# Designing a nanobody against a Bradyrhizobium transposase

The target was a Bradyrhizobium transposase, possibly just one domain of it: MTSRADKLGRIVSLVKLQLRLSEWQLAHLRQQEQTLQDEQAWLVGALNEGKPPVGSSSESIARRLTKTSVGARAVQERASRQLDQVRSENRRVKQLEEVAKAALADKRRDAEKRSLEEMTGIHPAVRDWTPRPASRNKT

The starting binder was a 116-residue nanobody: EVKLVESGGGLVQPGGSLRLSCAASGSISNLLLMGWYRQTPGKQRDLVADITIDGPTKYGDSVKGRFTISRDNTKNTVYLQMNSLKPEDTAVYYCYGMTSSRIVYWGQGTQVTVSS

Predicted complex (target, then binder):
Amino acid sequence: MTSRADKLGRIVSLVKLQLRLSEWQLAHLRQQEQTLQDEQAWLVGALNEGKPPVGSSSESIARRLTKTSVGARAVQERASRQLDQVRSENRRVKQLEEVAKAALADKRRDAEKRSLEEMTGIHPAVRDWTPRPASRNKT
Amino acid sequence: EVKLVESGGGLVQPGGSLRLSCAASGSISNLLLMGWYRQTPGKQRDLVADITIDGPTKYGDSVKGRFTISRDNTKNTVYLQMNSLKPEDTAVYYCYGMTSSRIVYWGQGTQVTVSS
């Protein structure tokens, strides 16, 4: 038995899993960013103290700093785009949850009408409920 | 193609414990996310817990503090330790895994019944 409410519930579950993956990807990007920022700080310190590691020149440290800074900026931009994606997916989850909640409320109302009809023998078209505003409960 | 094999369900008294296992086999790609949903008759599937390949976990509100999820990446297996079980935990528990390509695999489900 696959009602509209059941189908919507499965869709909500799927988009929540997709959001979970996107959140994990954002956390991964932020870890990469932190690693590059730590490297930048170390390289700046090496240049400022004038004592680069054995086998390295100030020129090679400066080139590495430039490369690391470009990489950090690229990761930062990717993290910003991923955050926008997470925000967008979260809004979609909230919208679908509201639609699914409304569908569940409709299913309960139909079941109540059917139960009343079984007790009284009256068809739904004869007995009409005064509508109530939909509840905005989450889940 | 990935196949999920669940085990460990059954009947238990209120306050008891069960441990569920779910092993992934087949054309293994890294399952970045593994976990469990559960379903009570007439209700939608609810998140129980999941765990990412690098360790972070998430729990449903009703099981937080009572259930613990873990995984063994060398065996592609996820475990759910369920303590302080309540009649409300009675459900079919479905294992799932999600790949980096956003492909979701589901197990066949295992029944957990908490009743005196």
């Amino acid at each position: 038995m696959t009602s509209r409410a059941d189908k919507l519930g499965r869709i909500v579950s799927l988009v929540k899993l997709q959001l979970r993956l996107s959140e994990w990807q954002l956390a991964h990007l932020r870890q990469q960013e932190q690693t590059l920022q730590d490297e930048q700080a170390w390289l700046v310190g090496a240049l400022n103290e004038g004592k680069p590691p054995v086998g390295s020149s100030s020129e090679s440290i400066a080139r590495r700093l430039t490369k690391t800074s470009v990489g950090a900026r690229a990761v930062q931009e990717r993290a910003s785009r991923q955050l926008d994606q997470v925000r967008s997916e979260n809004r979609r989850v909230k919208q679908l949850e509201e639609v699914a909640k409304a569908a569940l409320a409709d299913k309960r109302r139909d079941a109540e009408k059917r139960s009343l009809e079984e007790m009284t023998g009256i068809h739904p078209a004869v007995r009409d409920w005064t509508p109530r505003p939909a509840s905005r409960n989450k889940t | 193609e990935v196949k999920l094999v669940e085990s460990g369900g059954g009947l238990v008294q209120p306050g008891g414990s069960l441990r569920l296992s779910c092993a992934a086999s087949g054309s293994i790609s890294n399952l970045l996310l593994m976990g469990w949903y559960r379903q009570t008759p007439g209700k939608q599937r609810d998140l129980v817990a999941d765990i990412t390949i690098d360790g972070p976990t998430k729990y449903g509100d009703s099981v937080k503090g009572r259930f613990t999820i873990s995984r063994d990446n060398t065996k592609n297996t996820v475990y759910l330790q369920m303590n302080s079980l309540k009649p409300e935990d009675t459900a079919v528990y479905y294992c799932y895994g999600m790949t980096s390509s956003r492909i979701v695999y589901w197990g066949q489900g295992t029944q957990v019944t908490v009743s005196s």

The site was helical and centred on the target's Leu17, Arg20, Leu21 and Trp24. The binder's CDR3 lay against Leu17, Gln18, Leu21 and Ser22, while CDR1 and CDR2 met Arg20 and Trp24. From the framework, Tyr37 touched the target's Leu17, and Gln44 reached its Ala5 and Gly9. Numbering runs sequentially along each chain and follows no antibody scheme.

All structures and binding outcomes here were predicted by computer, and none was measured. Each round changed the best design so far, called the incumbent.

## Round 1: Met98Phe and Arg102Asn

In the binder's CDR3, Met98 rested on the target's Leu17, Gln18 and Leu21. Arg102 touched Leu21 and hydrogen-bonded to Ser22 and the Gln18 backbone.

As I read the prediction, this pair was a large loss for binding. The variant had no reliable placement on the target. A rigid ring may have fitted poorly where methionine could bend, or asparagine may have lacked arginine's reach.

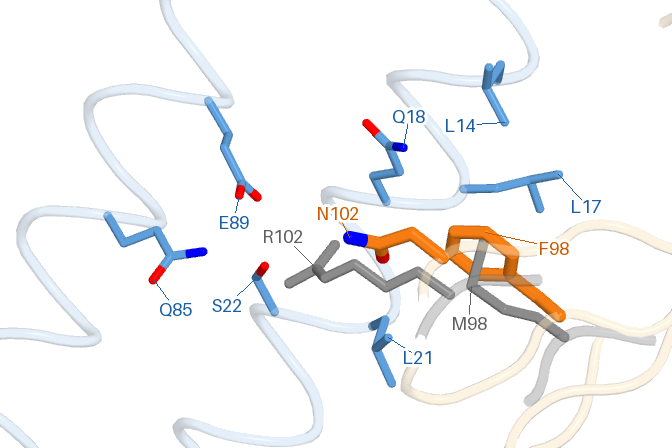
Met98Phe and Arg102Asn, overlaid on the incumbent's pose near Leu17, Gln18, Leu21 and Ser22, with old side chains gray, new ones orange and target residues blue. The close-ups each come from a single predicted structure, whose polar contacts are dashed; the discussion ignores those that don't recur across predictions.

## Round 2: Thr52Lys and Ile53Val

In CDR2, Thr52 lay against the target's Trp24, while Ile53 made no consistent contact.

The variant was predicted to bind far less tightly than the incumbent, and its position was uncertain. A long, charged lysine perhaps suited the tryptophan contact poorly, though Ile53Val could also have contributed.

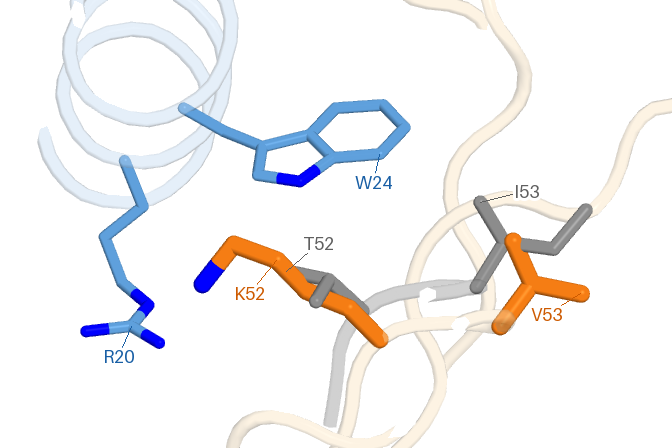
Thr52Lys and Ile53Val, with the target's Arg20 and Trp24.

## Round 3: Leu32Gly and Thr52Ile

Both Leu32, in CDR1, and Thr52 leaned on the target's Trp24.

Bottom line on this pair: much poorer predicted binding, with no dependable pose. Glycine removed a hydrophobic side chain, while isoleucine replaced a hydroxyl with extra bulk. Either could have disturbed the fit around the indole ring.

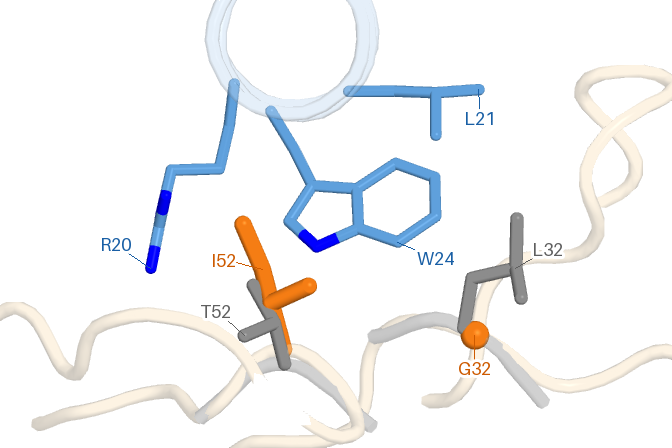
Leu32Gly and Thr52Ile, overlaid on the incumbent's pose beside Arg20, Leu21 and Trp24.

## Round 4: Asp50Gly

Asp50, in CDR2, sat against the target's Arg20 and formed a salt bridge with it.

So, the variant versus the incumbent: the variant was computed to bind far more weakly. No convincing complex emerged. This lone change suggested that Arg20 needed its acidic partner, although glycine may also have loosened the binder's strand.

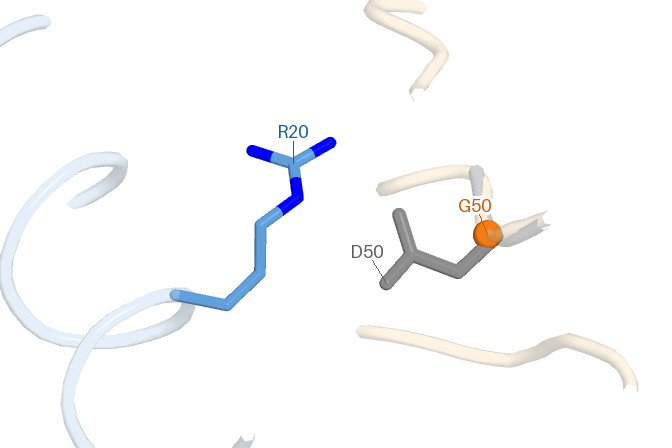
Asp50Gly, overlaid on the incumbent's pose next to Arg20.

## Round 5: Thr52Pro and Arg102Met

Thr52 contacted the target's Trp24, and Arg102 spanned Gln18, Leu21 and Ser22.

The way I see it, this pair was a non-event for predicted binding, so the starting design remained the incumbent.

Pro52 still touched Trp24. Met102 gave up arginine's hydrogen bonds but packed against Leu17, Gln18 and Leu21. Elsewhere, the binder's Asp54 gained a backbone hydrogen bond to Trp24, and Tyr37 left Leu17. Gains and losses plausibly cancelled, with compact proline and long, flexible methionine each fitting its place.

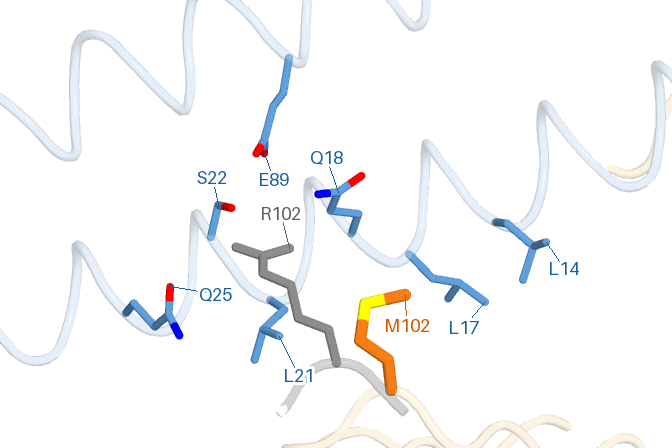
Arg102Met, with the target's Leu17, Gln18, Leu21 and Ser22.

## Round 6: Leu32Pro and Asp54Gly

Leu32 and CDR2's Asp54 both touched the target's Trp24, and Asp54 also hydrogen-bonded to it.

Judging by the prediction, this variant may well bind less tightly than the incumbent. Its placement was unresolved. Lost contacts with Trp24 could explain that, as could altered loop shapes, since proline restricts a backbone and glycine frees it.

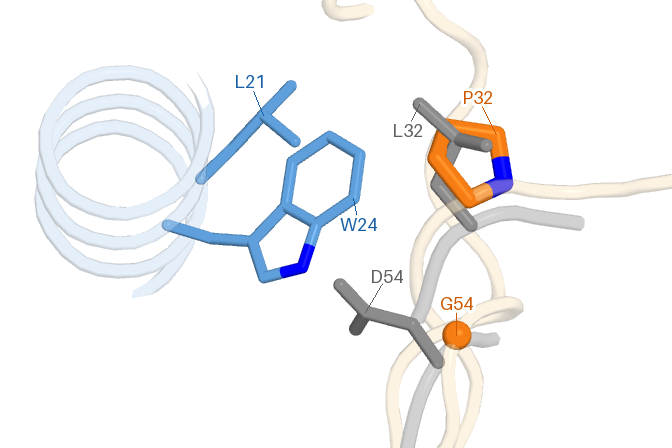
Leu32Pro and Asp54Gly, with the target's Leu21 and Trp24.

## Round 7: Asp50Thr and Ile53Val

Asp50 paired with the target's Arg20, while Ile53 had no steady partner.

Bottom line: predicted binding was much poorer, and no trustworthy pose was found. Threonine, like glycine, could not supply a negative charge. That fitted a need for the salt bridge, although Ile53Val was never tested alone.

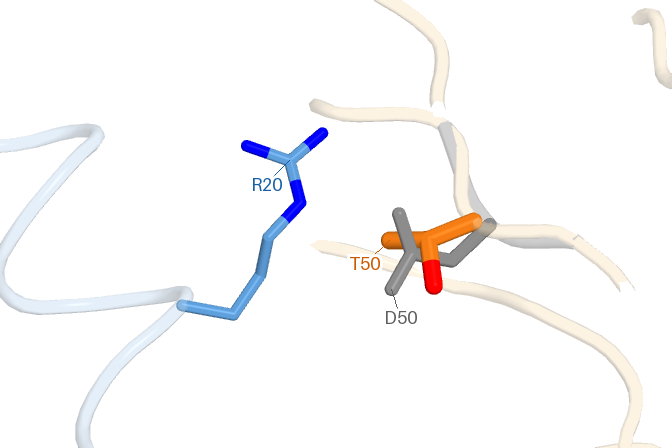
Asp50Thr, overlaid on the incumbent's pose next to Arg20.

## Round 8: Arg102Trp

Arg102 lay along the target's Leu21 and hydrogen-bonded to Gln18 and Ser22.

Against the incumbent, the variant was expected to bind far more weakly. It found no clear seat on the helix. Because uncharged methionine had been tolerated in round 5, tryptophan's broad, rigid shape seemed a likelier cause than the lost charge.

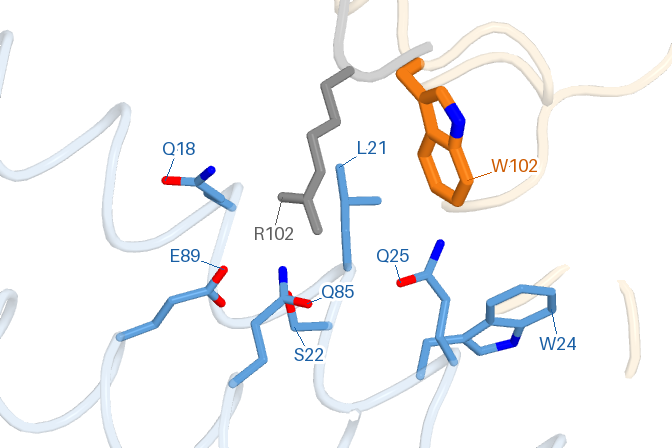
Arg102Trp, with the target's Gln18, Leu21, Ser22 and Glu89.

## Round 9: Thr52Glu and Arg102Val

Thr52 met the target's Trp24, while Arg102 reached Gln18, Leu21 and Ser22.

I read this pair as a large predicted loss for binding, again without a credible pose. Glutamate put a longer, charged group beside the indole, and short, branched valine probably lacked reach. Their effects could not be separated.

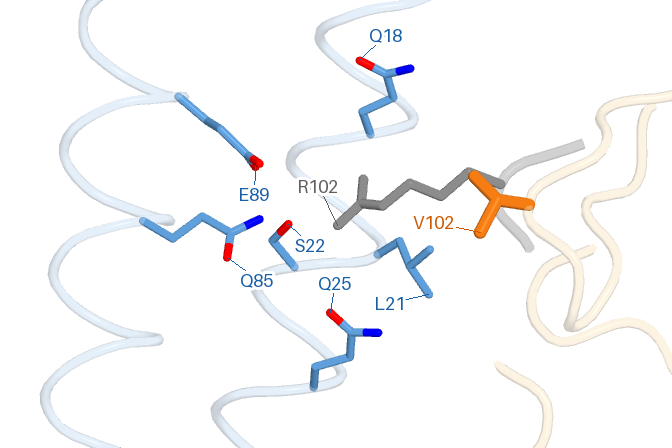
Arg102Val, overlaid on the incumbent's pose near Gln18, Leu21 and Ser22.

## Round 10: Met98Tyr

Met98 nestled among the target's Leu17, Gln18 and Leu21.

Taken alone, Met98Tyr was predicted to bind less tightly than the incumbent. The complex was poorly defined. Together with round 1, this suggested that an aromatic ring could not follow the surface between the leucines as methionine did.

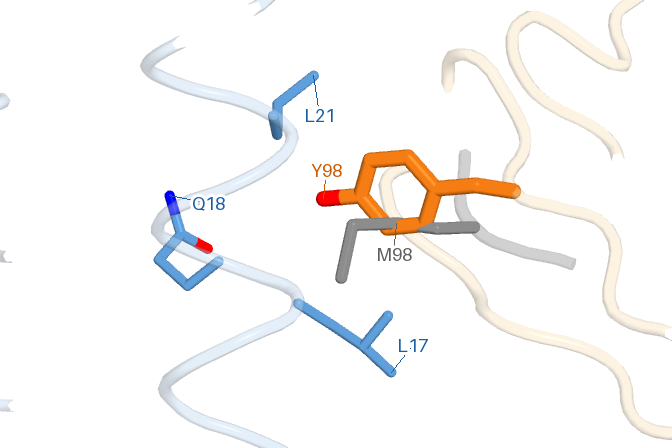
Met98Tyr, with the target's Leu17, Gln18 and Leu21.

## Round 11: Leu32Phe and Leu33Asp

In CDR1, Leu32 touched the target's Trp24 and Leu33 lay against Arg20.

Bottom line here: much poorer computed binding, with no settled placement. Aspartate near arginine might look attractive, but Leu33 had offered nonpolar packing, and burying a charge is costly. Phenylalanine may also have crowded Trp24.

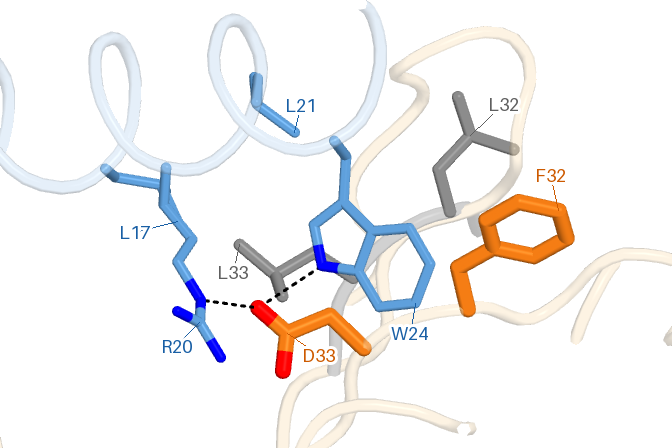
Leu32Phe and Leu33Asp, with the target's Leu17, Arg20, Leu21 and Trp24.

## Round 12: Tyr96Phe and Arg102Lys

Tyr96, in CDR3, rested on the target's Leu17. Arg102 contacted Gln18, Leu21 and Ser22.

So, the variant versus the incumbent: the variant was predicted to bind tighter, and both changes were carried forward.

Phe96 kept the Leu17 contact. Lys102 lost the hydrogen bond to the Gln18 backbone, but packed against Gln18 and Leu21, kept the Ser22 bond and formed a salt bridge with the target's Glu89. That bridge may have helped, as may a less polar ring beside Leu17, but neither change was isolated.

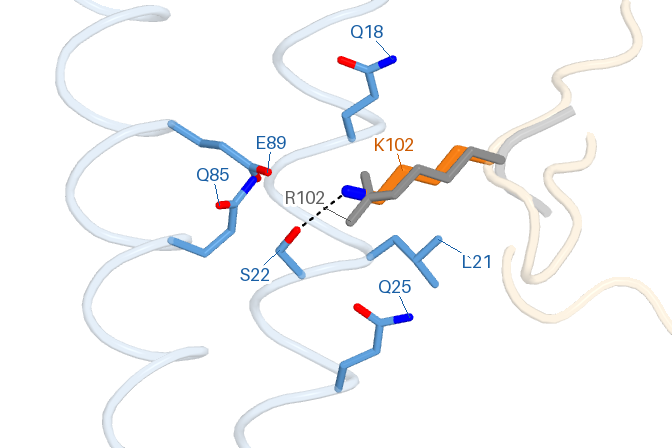
Arg102Lys, with the target's Gln18, Leu21, Ser22 and Glu89.

## Round 13: Pro56Asn and Thr99Asp

Pro56, in CDR2, hydrogen-bonded through its backbone to the target's Arg20. Thr99, in CDR3, only grazed Leu21.

The way I see it, the pair was a gain for predicted binding, and this variant became the incumbent.

Asn56 kept the backbone bond and added a side-chain hydrogen bond to Arg20, while Asp99 still only brushed Leu21. The extra bond offered a plausible reason, but the contacts could not show whether Asp99 contributed.

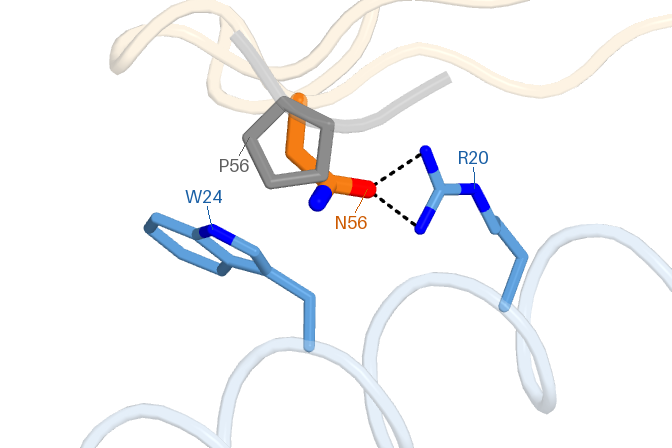
Pro56Asn, with the target's Arg20 and Trp24.

## Round 14: Val104Leu

In the incumbent's CDR3, Val104 touched the target's Leu14 and Leu17.

Taken alone, Val104Leu was expected to bind more tightly than the incumbent, and it was kept.

Leu104 met the same two leucines, probably filling the hydrophobic space better. Elsewhere in the binder, Leu33 gained contact with Leu17, Trp106 lost it, and the Lys102 backbone formed a hydrogen bond to Gln18.

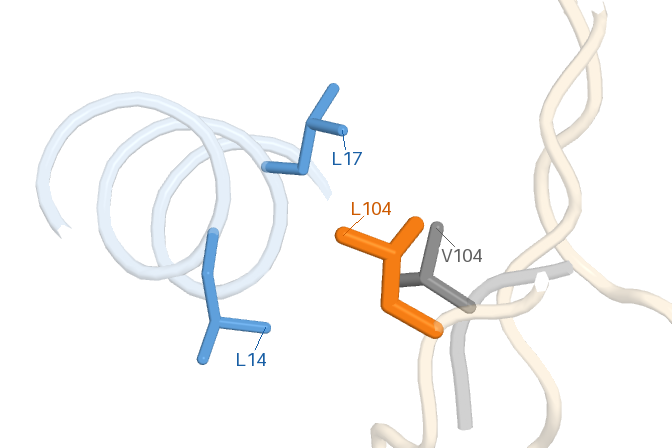
Val104Leu, with the target's Leu14 and Leu17.

## Round 15: Leu104Glu

Leu104 lay against the target's Leu14 and Leu17.

Bottom line on Leu104Glu: far poorer predicted binding, with no reliable pose, so leucine stayed. A carboxylate against two leucines would likely have shed water without gaining a polar partner.

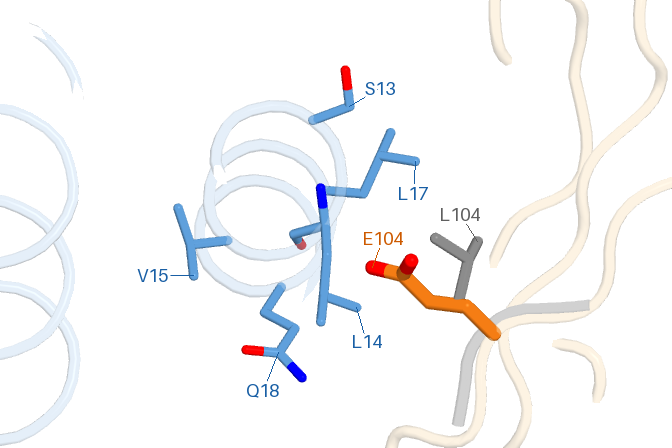
Leu104Glu, overlaid on the incumbent's pose near Ser13, Leu14, Leu17 and Gln18.

## The best design

The best design came from round 14 and carried Pro56Asn, Tyr96Phe, Thr99Asp, Arg102Lys and Val104Leu: EVKLVESGGGLVQPGGSLRLSCAASGSISNLLLMGWYRQTPGKQRDLVADITIDGNTKYGDSVKGRFTISRDNTKNTVYLQMNSLKPEDTAVYYCFGMDSSKILYWGQGTQVTVSS

It was predicted to bind far better than the starting nanobody, although its modelled interface was only moderately certain.

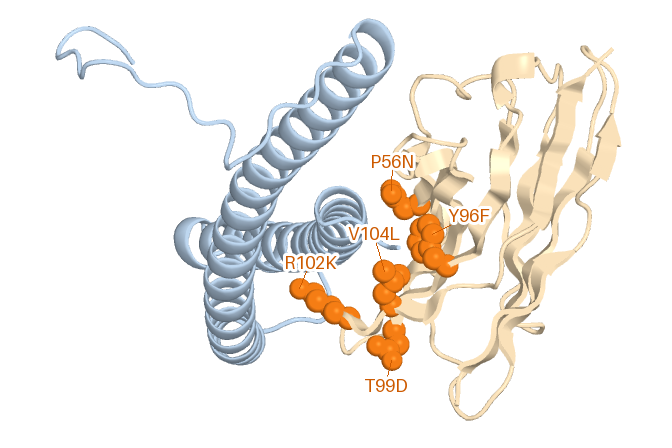
The final complex, with the target pale blue, the binder pale orange and side chains that differ from the start as orange spheres.

## What this target wants

The predictions favored nonpolar cover for the target's Leu14, Leu17 and Leu21, supplied by the binder's Leu104, Phe96 and flexible Met98. Aromatic rings at 98 and an acid at 104 were disfavored. Position 102 suited a long, unbranched side chain rather than a short or bulky one, and lysine there reached both Ser22 and Glu89.

Around the target's Arg20, the predictions favored the charge of Asp50, the hydrogen bonds of Asn56 and the packing of Leu33. Near Trp24, they favored a compact residue at 52 and keeping Leu32 and Asp54, which ended up contacting the target's Leu21 and His28, respectively, with Asp54 still bonded to Trp24. Larger or charged residues at 52 looked best avoided, though the evidence at 32, 33, 52, 54, 56 and 96 came only from paired changes.